The target is a PTS EIIB type-4 domain-containing protein.

Target sequence: MTNLIKMLRIDERLVHGQVALIWSHQLQVDHIVVVNDKAANDPIQSASLKMATPPTMKAIVLTRDKAKTLFADPRFNALNSFIVVNNPQDARFVVETGVKIPLVNIGNFGRASKEAAANKKKYTENLRLSDQDVADLQAISDSGTPVAYQIVPDQQKIPLDKLIQKGA

Starting minibinder sequence: SRQERIDEEELQAIIKAMRKKGASEEEIEEFARQFREKDKEEREYMERIGDPFFYYLSDYERKN

Modelled complex:
Amino acid sequence: MTNLIKMLRIDERLVHGQVALIWSHQLQVDHIVVVNDKAANDPIQSASLKMATPPTMKAIVLTRDKAKTLFADPRFNALNSFIVVNNPQDARFVVETGVKIPLVNIGNFGRASKEAAANKKKYTENLRLSDQDVADLQAISDSGTPVAYQIVPDQQKIPLDKLIQKGA
Amino acid sequence: SRQERIDEEELQAIIKAMRKKGASEEEIEEFARQFREKDKEEREYMERIGDPFFYYLSDYERKN
Repeated sequence: MTNLIKMLRIDERLVHGQVALIWSHQLQVDHIVVVNDKAANDPIQSASLKMATPPTMKAIVLTRDKAKTLFADPRFNALNSFIVVNNPQDARFVVETGVKIPLVNIGNFGRASKEAAANKKKYTENLRLSDQDVADLQAISDSGTPVAYQIVPDQQKIPLDKLIQKGA
Repeated sequence: SRQERIDEEELQAIIKAMRKKGASEEEIEEFARQFREKDKEEREYMERIGDPFFYYLSDYERKN
């Protein structure tokens, strides 16, 4: 069985230039699937996300429902790709569709606004998580999918269990 | 080509949204130029590497 989906990343900015370029290079992927209902229904936000990718990559922006239909297509498993969401609840949704995800990668999250940060604890300089965020990430990990924090590929991975000990 | 038409339809939807939010025609022209350039480079790259999935990914994005 061939599975070329490299990871599922949580990044509050979804796709942005430096991170998209660095990760596409490290992972050797040429496709990005963004799963976000708001972005998928906003042509300007969708366009901004696509413009943030290098020309060696095809990016598409899907609602949860459309993503579920794509993930059920067996041809997708042979796509050299990664999947991006902007919160742990959407990451849990993706894993629960049954698509084979070798790693859930936590990037920058929880700092987008005062409101977004208000009920979140600081786990690193670039990561704040609410209790619900932790519960969603734990559920992913409990289901057998590895979860680790890593902003850029040169950074050492911090597994979820170590990450949560630091913030507790 | 089919993908060229799909890419242009997407651009026209973006332009409509930009006008609704008050973007000037000069801003729209520059964005459209950049968007078409990127789409062209992307199509050329995907064809060069022989990516058979490239042509139907957009269908998932467009499905209702």

All structures and binding effects described here are computed predictions, and none has been measured in a laboratory.

Trial 1 makes the binder replacement Glu61Asp in helix 3. The glutamate forms a salt bridge with target Lys50, lies against Ile60 and Leu62, and hydrogen-bonds to the Val61 backbone and, through its own backbone, to Lys66. The variant's predicted affinity decreases, and no reliable bound structure emerges. Aspartate keeps the charge but is one carbon shorter, so it probably cannot reach the same partners.

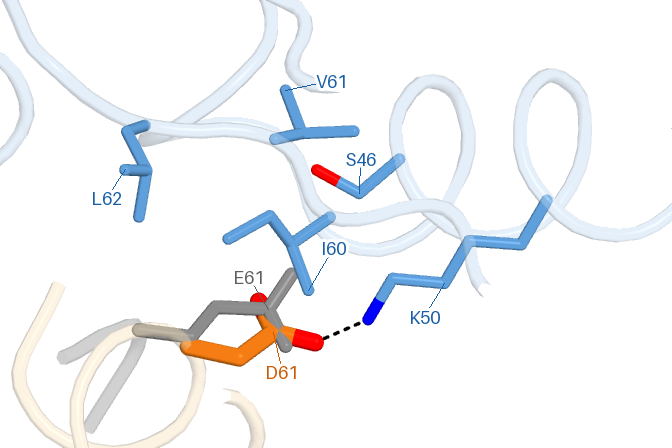
Glu61Asp near target Lys50 and Val61, with the old side chain gray, the new one orange and target residues blue. The close-ups each come from a single predicted structure, whose polar contacts are dashed; the description keeps to bonds found in a majority of the models.

Trial 2 combines Ile14Phe, at a helix 1 residue touching target Pro43 and Ala47, with Glu61Ile, at the glutamate paired with target Lys50. This variant is predicted to bind far less tightly than the running best, still the starting design. Its placement is uncertain. Isoleucine cannot form the salt bridge and phenylalanine may crowd the target, but their effects cannot be separated.

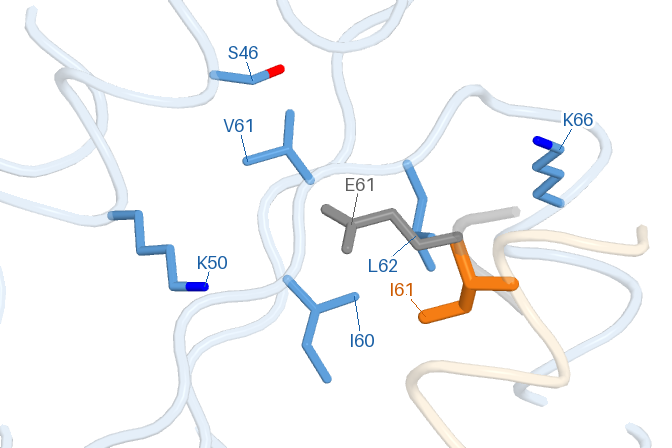
Glu61Ile beside target Lys50, Ile60 and Leu62.

Trial 3 tests Leu57Gln in helix 3, where the leucine sits among target His31, Ile60, Leu70 and Leu79. With it, the binder is expected to grip the target far worse. The new contacts are unresolved, but a polar amide probably suits this largely hydrophobic patch poorly.

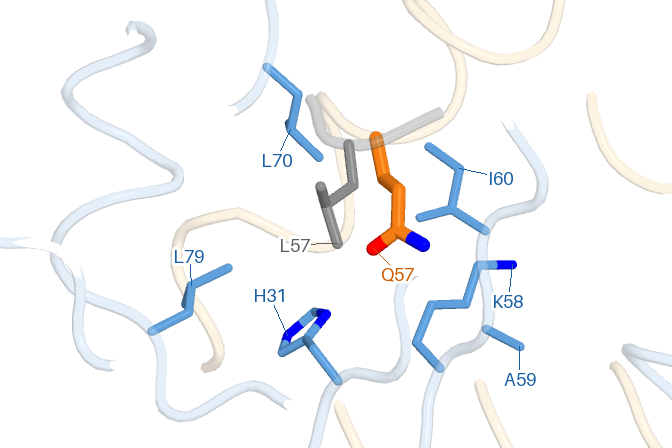
Leu57Gln among target His31, Ile60, Leu70 and Leu79.

Trial 4 pairs Glu42Asn with Lys63Gly. Binder Glu42, in helix 2, forms a salt bridge with target Lys58, while binder Lys63, in the terminal loop, hydrogen-bonds through its backbone to target Lys66. Computed affinity rises greatly over the running best, and both replacements are carried forward. Asn42 hydrogen-bonds to the target backbone at Pro55 and Met57, and Gly63 only grazes target Lys66. A short amide matched to backbone groups may be worth more than a salt bridge between flexible side chains, although neither replacement is tested alone.

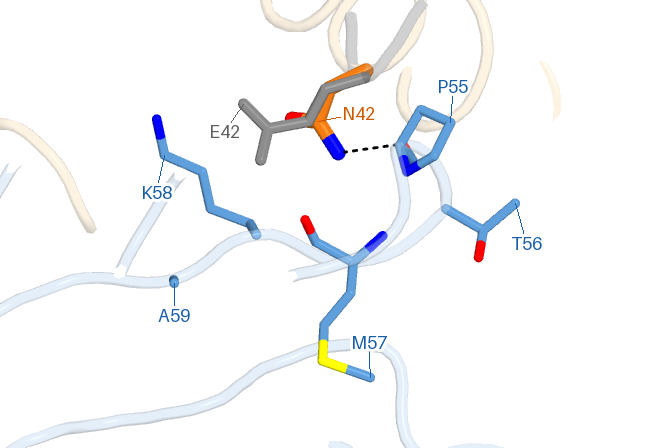
Glu42Asn beside target Pro55, Met57 and Lys58.

Trial 5 tries Leu57Asn, with the leucine now contacting target His31, Ile60 and Leu79. Predicted affinity is greatly diminished versus the running best. The complex cannot be modelled with confidence. Two amides of different lengths have now fared badly here, suggesting that the patch needs a nonpolar partner.

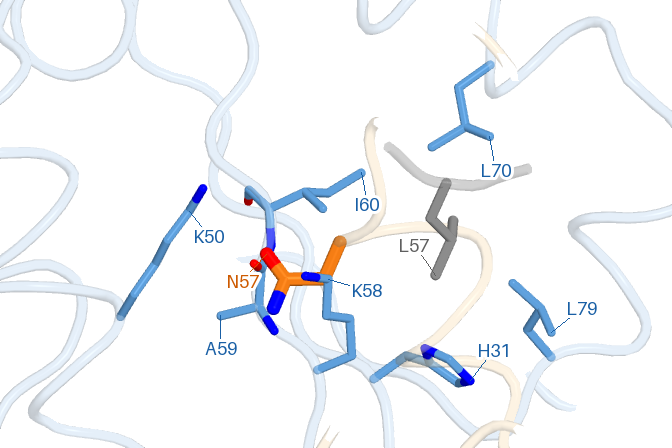
Leu57Asn, laid onto the earlier design's pose, near target His31, Ile60 and Leu79.

Trial 6 makes Met46Ile in helix 2, where methionine lies against target Asp30, His31, Met57 and Lys58. The variant's modelled affinity decreases sharply, and its binding arrangement is unclear. Hydrophobicity alone seems insufficient, as the shorter, branched isoleucine may not fit where flexible methionine does.

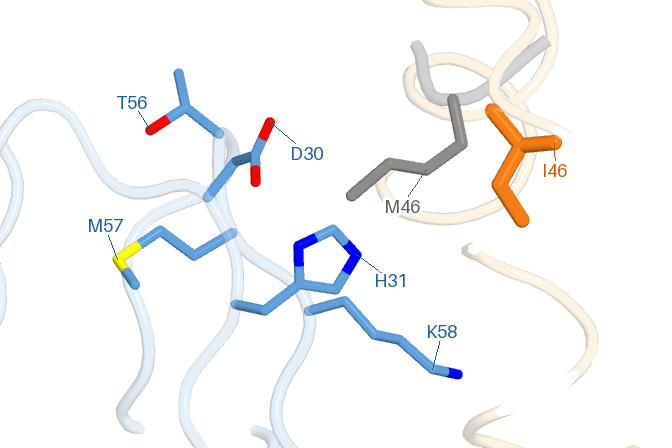
Met46Ile near target Asp30, His31, Met57 and Lys58.

Trial 7 combines Phe53Tyr and Glu61Gln in helix 3. The phenylalanine touches target Leu70, Asp73, Arg75 and Leu79, and the glutamate pairs with target Lys50. This variant is predicted to bind less tightly than the running best. Tyr53 meets target Arg75, Ala78 and Leu79. Gln61 keeps the bond to the target's Val61 backbone but offers Lys50 only a neutral hydrogen bond. The missing charge is a plausible cost, though the altered ring contacts may contribute.

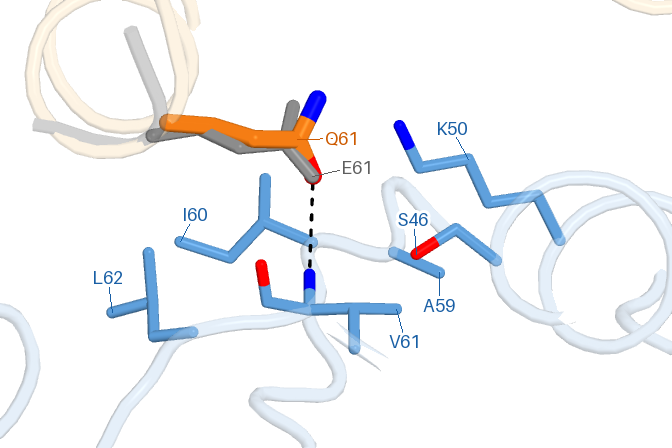
Glu61Gln beside target Lys50, Ile60 and Val61.

Trial 8 places Glu10Ser and Ile14Tyr in helix 1. The glutamate makes a second salt bridge to target Lys50, and the isoleucine touches target Ala47. With both replacements, the binder is expected to grip far worse. No dependable structure is available, so the lost charge, the bulky ring or both could be responsible.

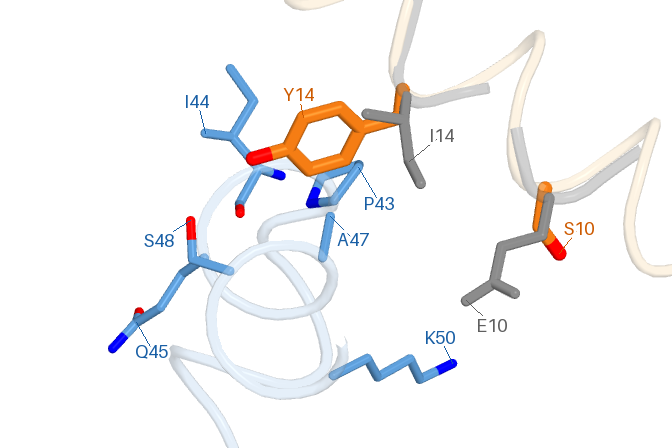
Glu10Ser and Ile14Tyr, laid onto the earlier design's pose, near target Pro43, Ala47 and Lys50.

Trial 9 joins Gln34His with Asp51His. Binder Gln34, in helix 2, brushes target Met51, while the loop residue Asp51 hydrogen-bonds to target His31 near the like-charged Asp30. Relative to the running best, computed affinity falls steeply. His34 remains marginal. His51 hydrogen-bonds to target Asp30 and touches His31 and Leu79, but binder Met46 loses target Asp30 and His31. Disturbed packing may outweigh any relief of charge repulsion, though neither replacement is isolated.

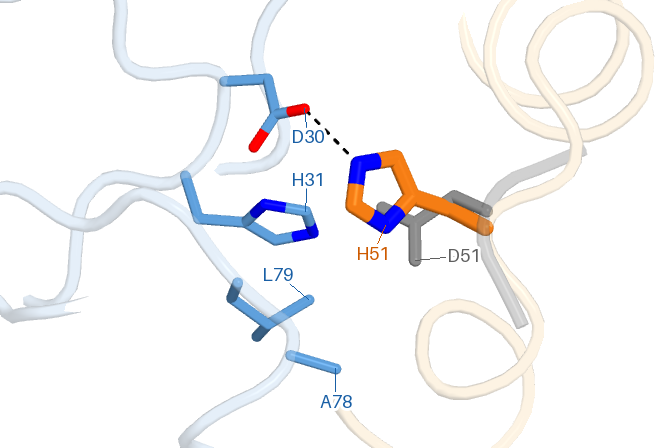
Asp51His beside target Asp30, His31 and Leu79.

Trial 10 tests Ile14Ala, at the helix 1 contact with target Ala47. Predicted affinity is improved over the running best, and the replacement is kept. Binder Ala14 and Ala13 now both touch target Pro43, while binder Ala17 loses that contact. A small side chain probably lets the two helices settle together more comfortably, which also fits the losses in the paired trials that put large rings here.

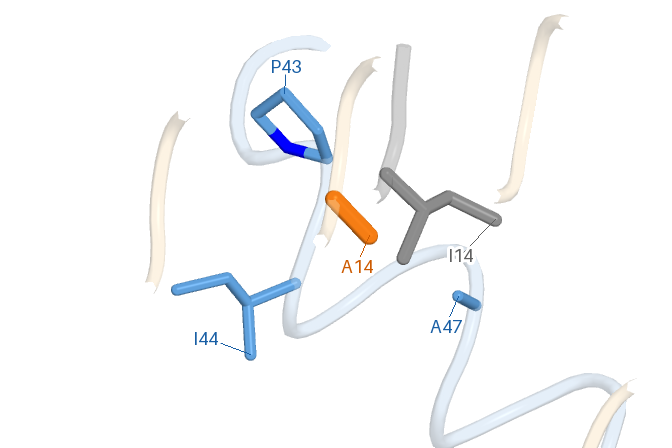
Ile14Ala facing target Pro43, Ile44 and Ala47.

Trial 11 makes Lys38Asn in helix 2. The lysine hydrogen-bonds to the target backbone at Lys50 and Thr53 and rests on Pro54 and Pro55. The variant's predicted affinity is roughly maintained, and the running best stays. Asn38 touches only target Met51. The contacts do not explain why losing those bonds costs so little.

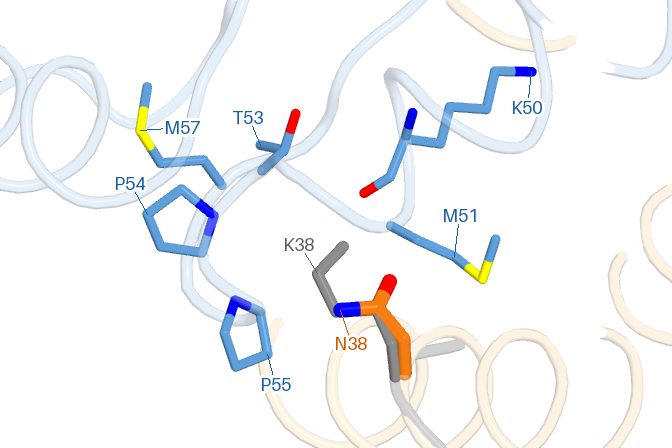
Lys38Asn near target Lys50, Met51, Thr53 and Pro55.

Trial 12 tries Tyr56Gln in helix 3, where tyrosine touches target Leu70, Asp73, Arg75 and Leu79 and hydrogen-bonds to Asp73. The variant is modelled to bind about as tightly as the running best and is not adopted. Gln56 makes no lasting target contact, suggesting that the tyrosine adds little net benefit despite its many neighbors.

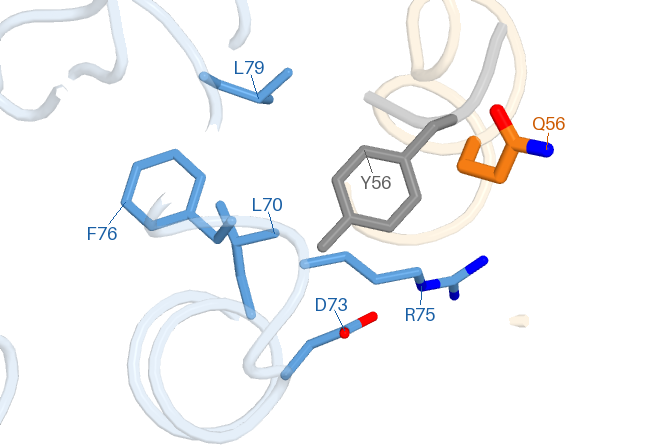
Tyr56Gln near target Leu70, Asp73 and Arg75.

Trial 13 pairs Asn42Ser with Phe54Lys. The asparagine bonds to the target backbone at Pro55 and Met57, and the helix 3 phenylalanine leans on target Lys58. With these replacements, the binder is predicted to grip worse. Ser42 keeps both backbone bonds, whereas Lys54 scarcely reaches target Lys58. Trading a ring for a like charge may hurt, but hydrogen bonds from binder Lys38 and Asp51 also disappear, leaving the cause open.

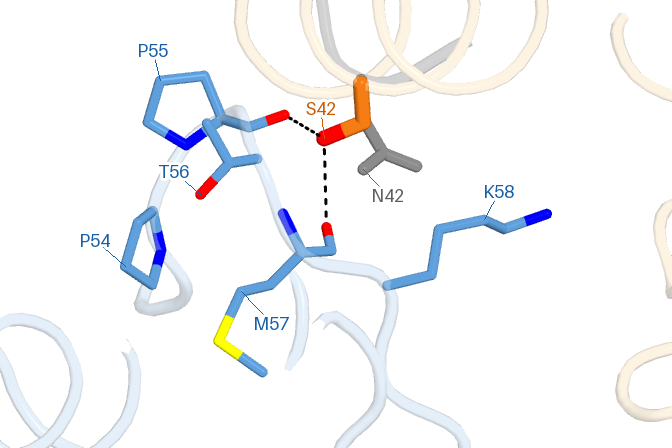
Asn42Ser beside target Pro55 and Met57.

Trial 14 makes Phe31Val in helix 2, where the ring covers target Ala47 and Met51. Computed affinity decreases against the running best. Val31 has no persistent target contact and is probably too short to span the gap. A new salt bridge from binder Asp7 to target Lys58 apparently does not compensate.

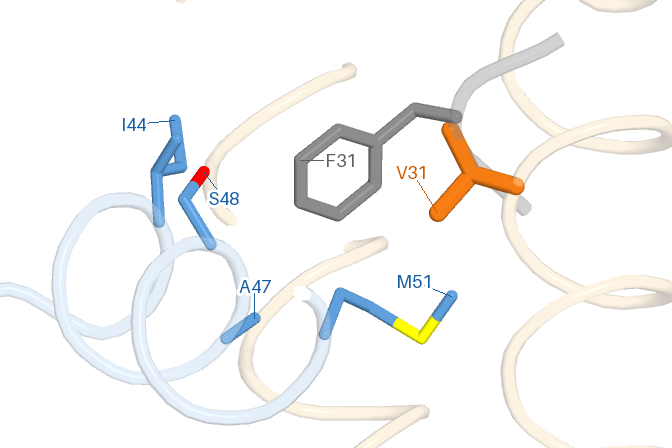
Phe31Val facing target Ala47 and Met51.

Trial 15 combines Tyr56Trp and Tyr60Val in helix 3. Both tyrosines touch target Leu70 and hydrogen-bond to target Asp73. Predicted affinity is improved over the running best, and both replacements are carried forward. Trp56 lies against target Leu70, Asp73 and Arg75, and Val60 against target Leu62 and Leu70. Both hydrogen bonds are gone, so nonpolar packing seems to serve this region better, though the credit belongs to the pair.

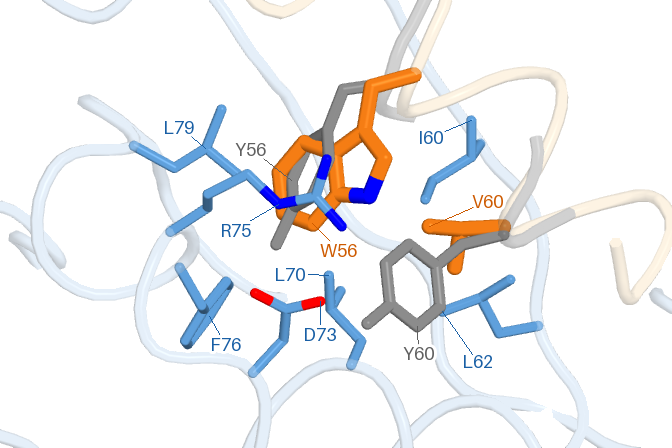
Tyr56Trp and Tyr60Val near target Leu62, Leu70, Asp73 and Arg75.

Trial 16 joins Asp51Asn with Trp56Leu. The aspartate bonds to target His31 near Asp30, and the tryptophan covers target Leu70, Asp73 and Arg75. The variant's modelled affinity decreases. Asn51 keeps the hydrogen bond, Leu56 touches target Leu70, Arg75 and Phe76, and binder Ala13 and Ala14 leave target Pro43. Losing the broad ring may matter, but glutamine was tolerated there earlier, and a cost from Asn51 cannot be excluded.

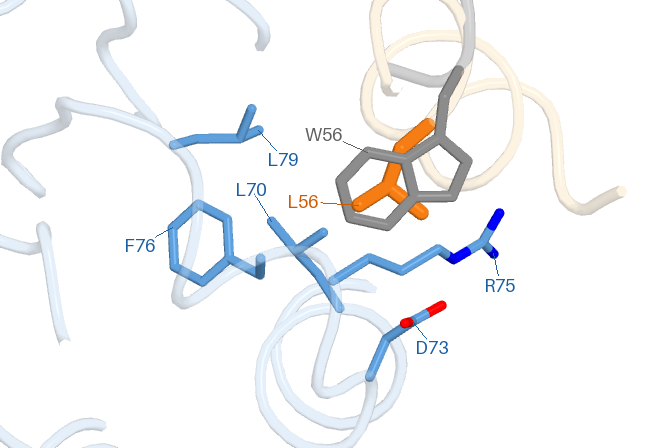
Trp56Leu near target Leu70, Arg75 and Phe76.

Trial 17 tests Phe53Asp, with the ring now resting on target His31, Ala78 and Leu79. This variant is predicted to bind less tightly than the running best. Asp53 finds no stable partner, and binder Asp51 loses its bond to target His31. A short, charged side chain probably cannot replace the ring on this mostly nonpolar surface.

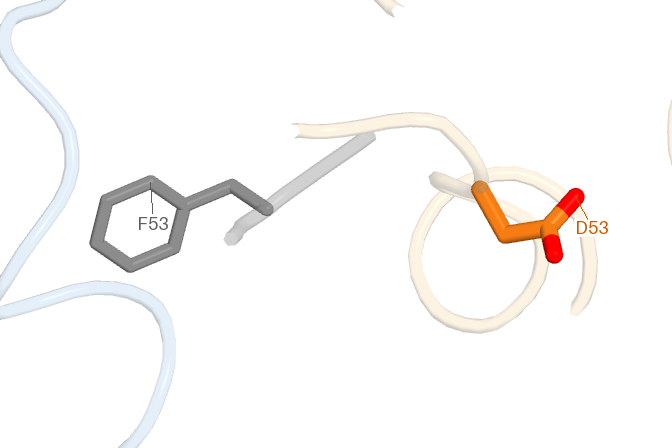
Phe53Asp, with the old binder laid onto the new pose and no target residue close enough to draw.

Trial 18 pairs Ala17Tyr in helix 1 with Gln34Ile in helix 2, at residues touching target Ile44 and Met51 respectively. With both, the binder is expected to grip about the same, and neither is kept. Tyr17 adds target Pro43 and Ile34 stays on target Met51. Losses elsewhere, including binder Lys21's contact with target Ile44, may offset the added packing.

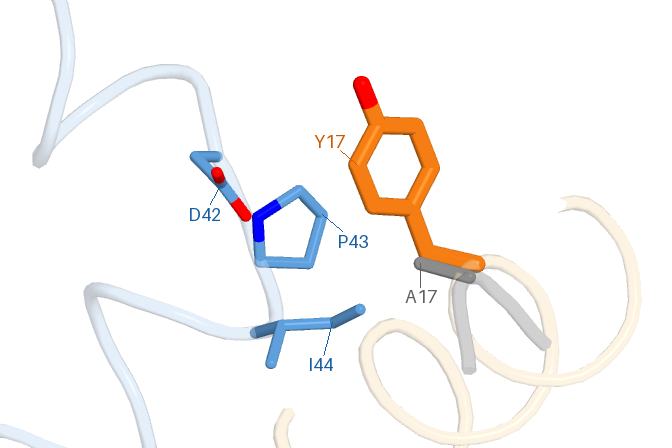
Ala17Tyr beside target Asp42, Pro43 and Ile44.

The best design overall comes from trial 15. It carries Ile14Ala, Glu42Asn, Tyr56Trp, Tyr60Val and Lys63Gly, and is predicted to bind far better than the start.

Final sequence: SRQERIDEEELQAAIKAMRKKGASEEEIEEFARQFREKDKENREYMERIGDPFFYWLSDVERGN

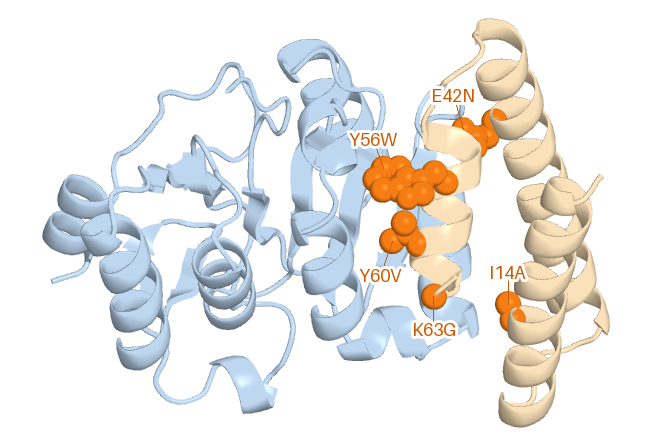
The final complex, with the target pale blue, the binder pale orange and side chains that differ from the start as orange spheres.

The predictions favor a binder that covers the target's nonpolar patches with closely fitting side chains. These are Leu57 against target Ile60 and Leu79, Phe53 against target Ala78 and Leu79, Phe31 over target Ala47 and Met51, and flexible Met46 beside target Met57. They also favor a small residue at binder position 14, and Trp56 together with Val60 around target Leu70.

Among polar contacts, they favor a full-length glutamate at binder position 61 for target Lys50 and the Val61 backbone, and Asn42, introduced alongside Gly63, for the target backbone at Pro55 and Met57. Binder Glu10, Asp51 and Phe54 seem worth keeping, though that evidence comes only from paired replacements, while positions 17, 34 and 38 show some latitude. The predictions argue against polar amides at binder position 57, isoleucine at 46, short side chains at 31, 53 or 61 and, less certainly, large rings at 14.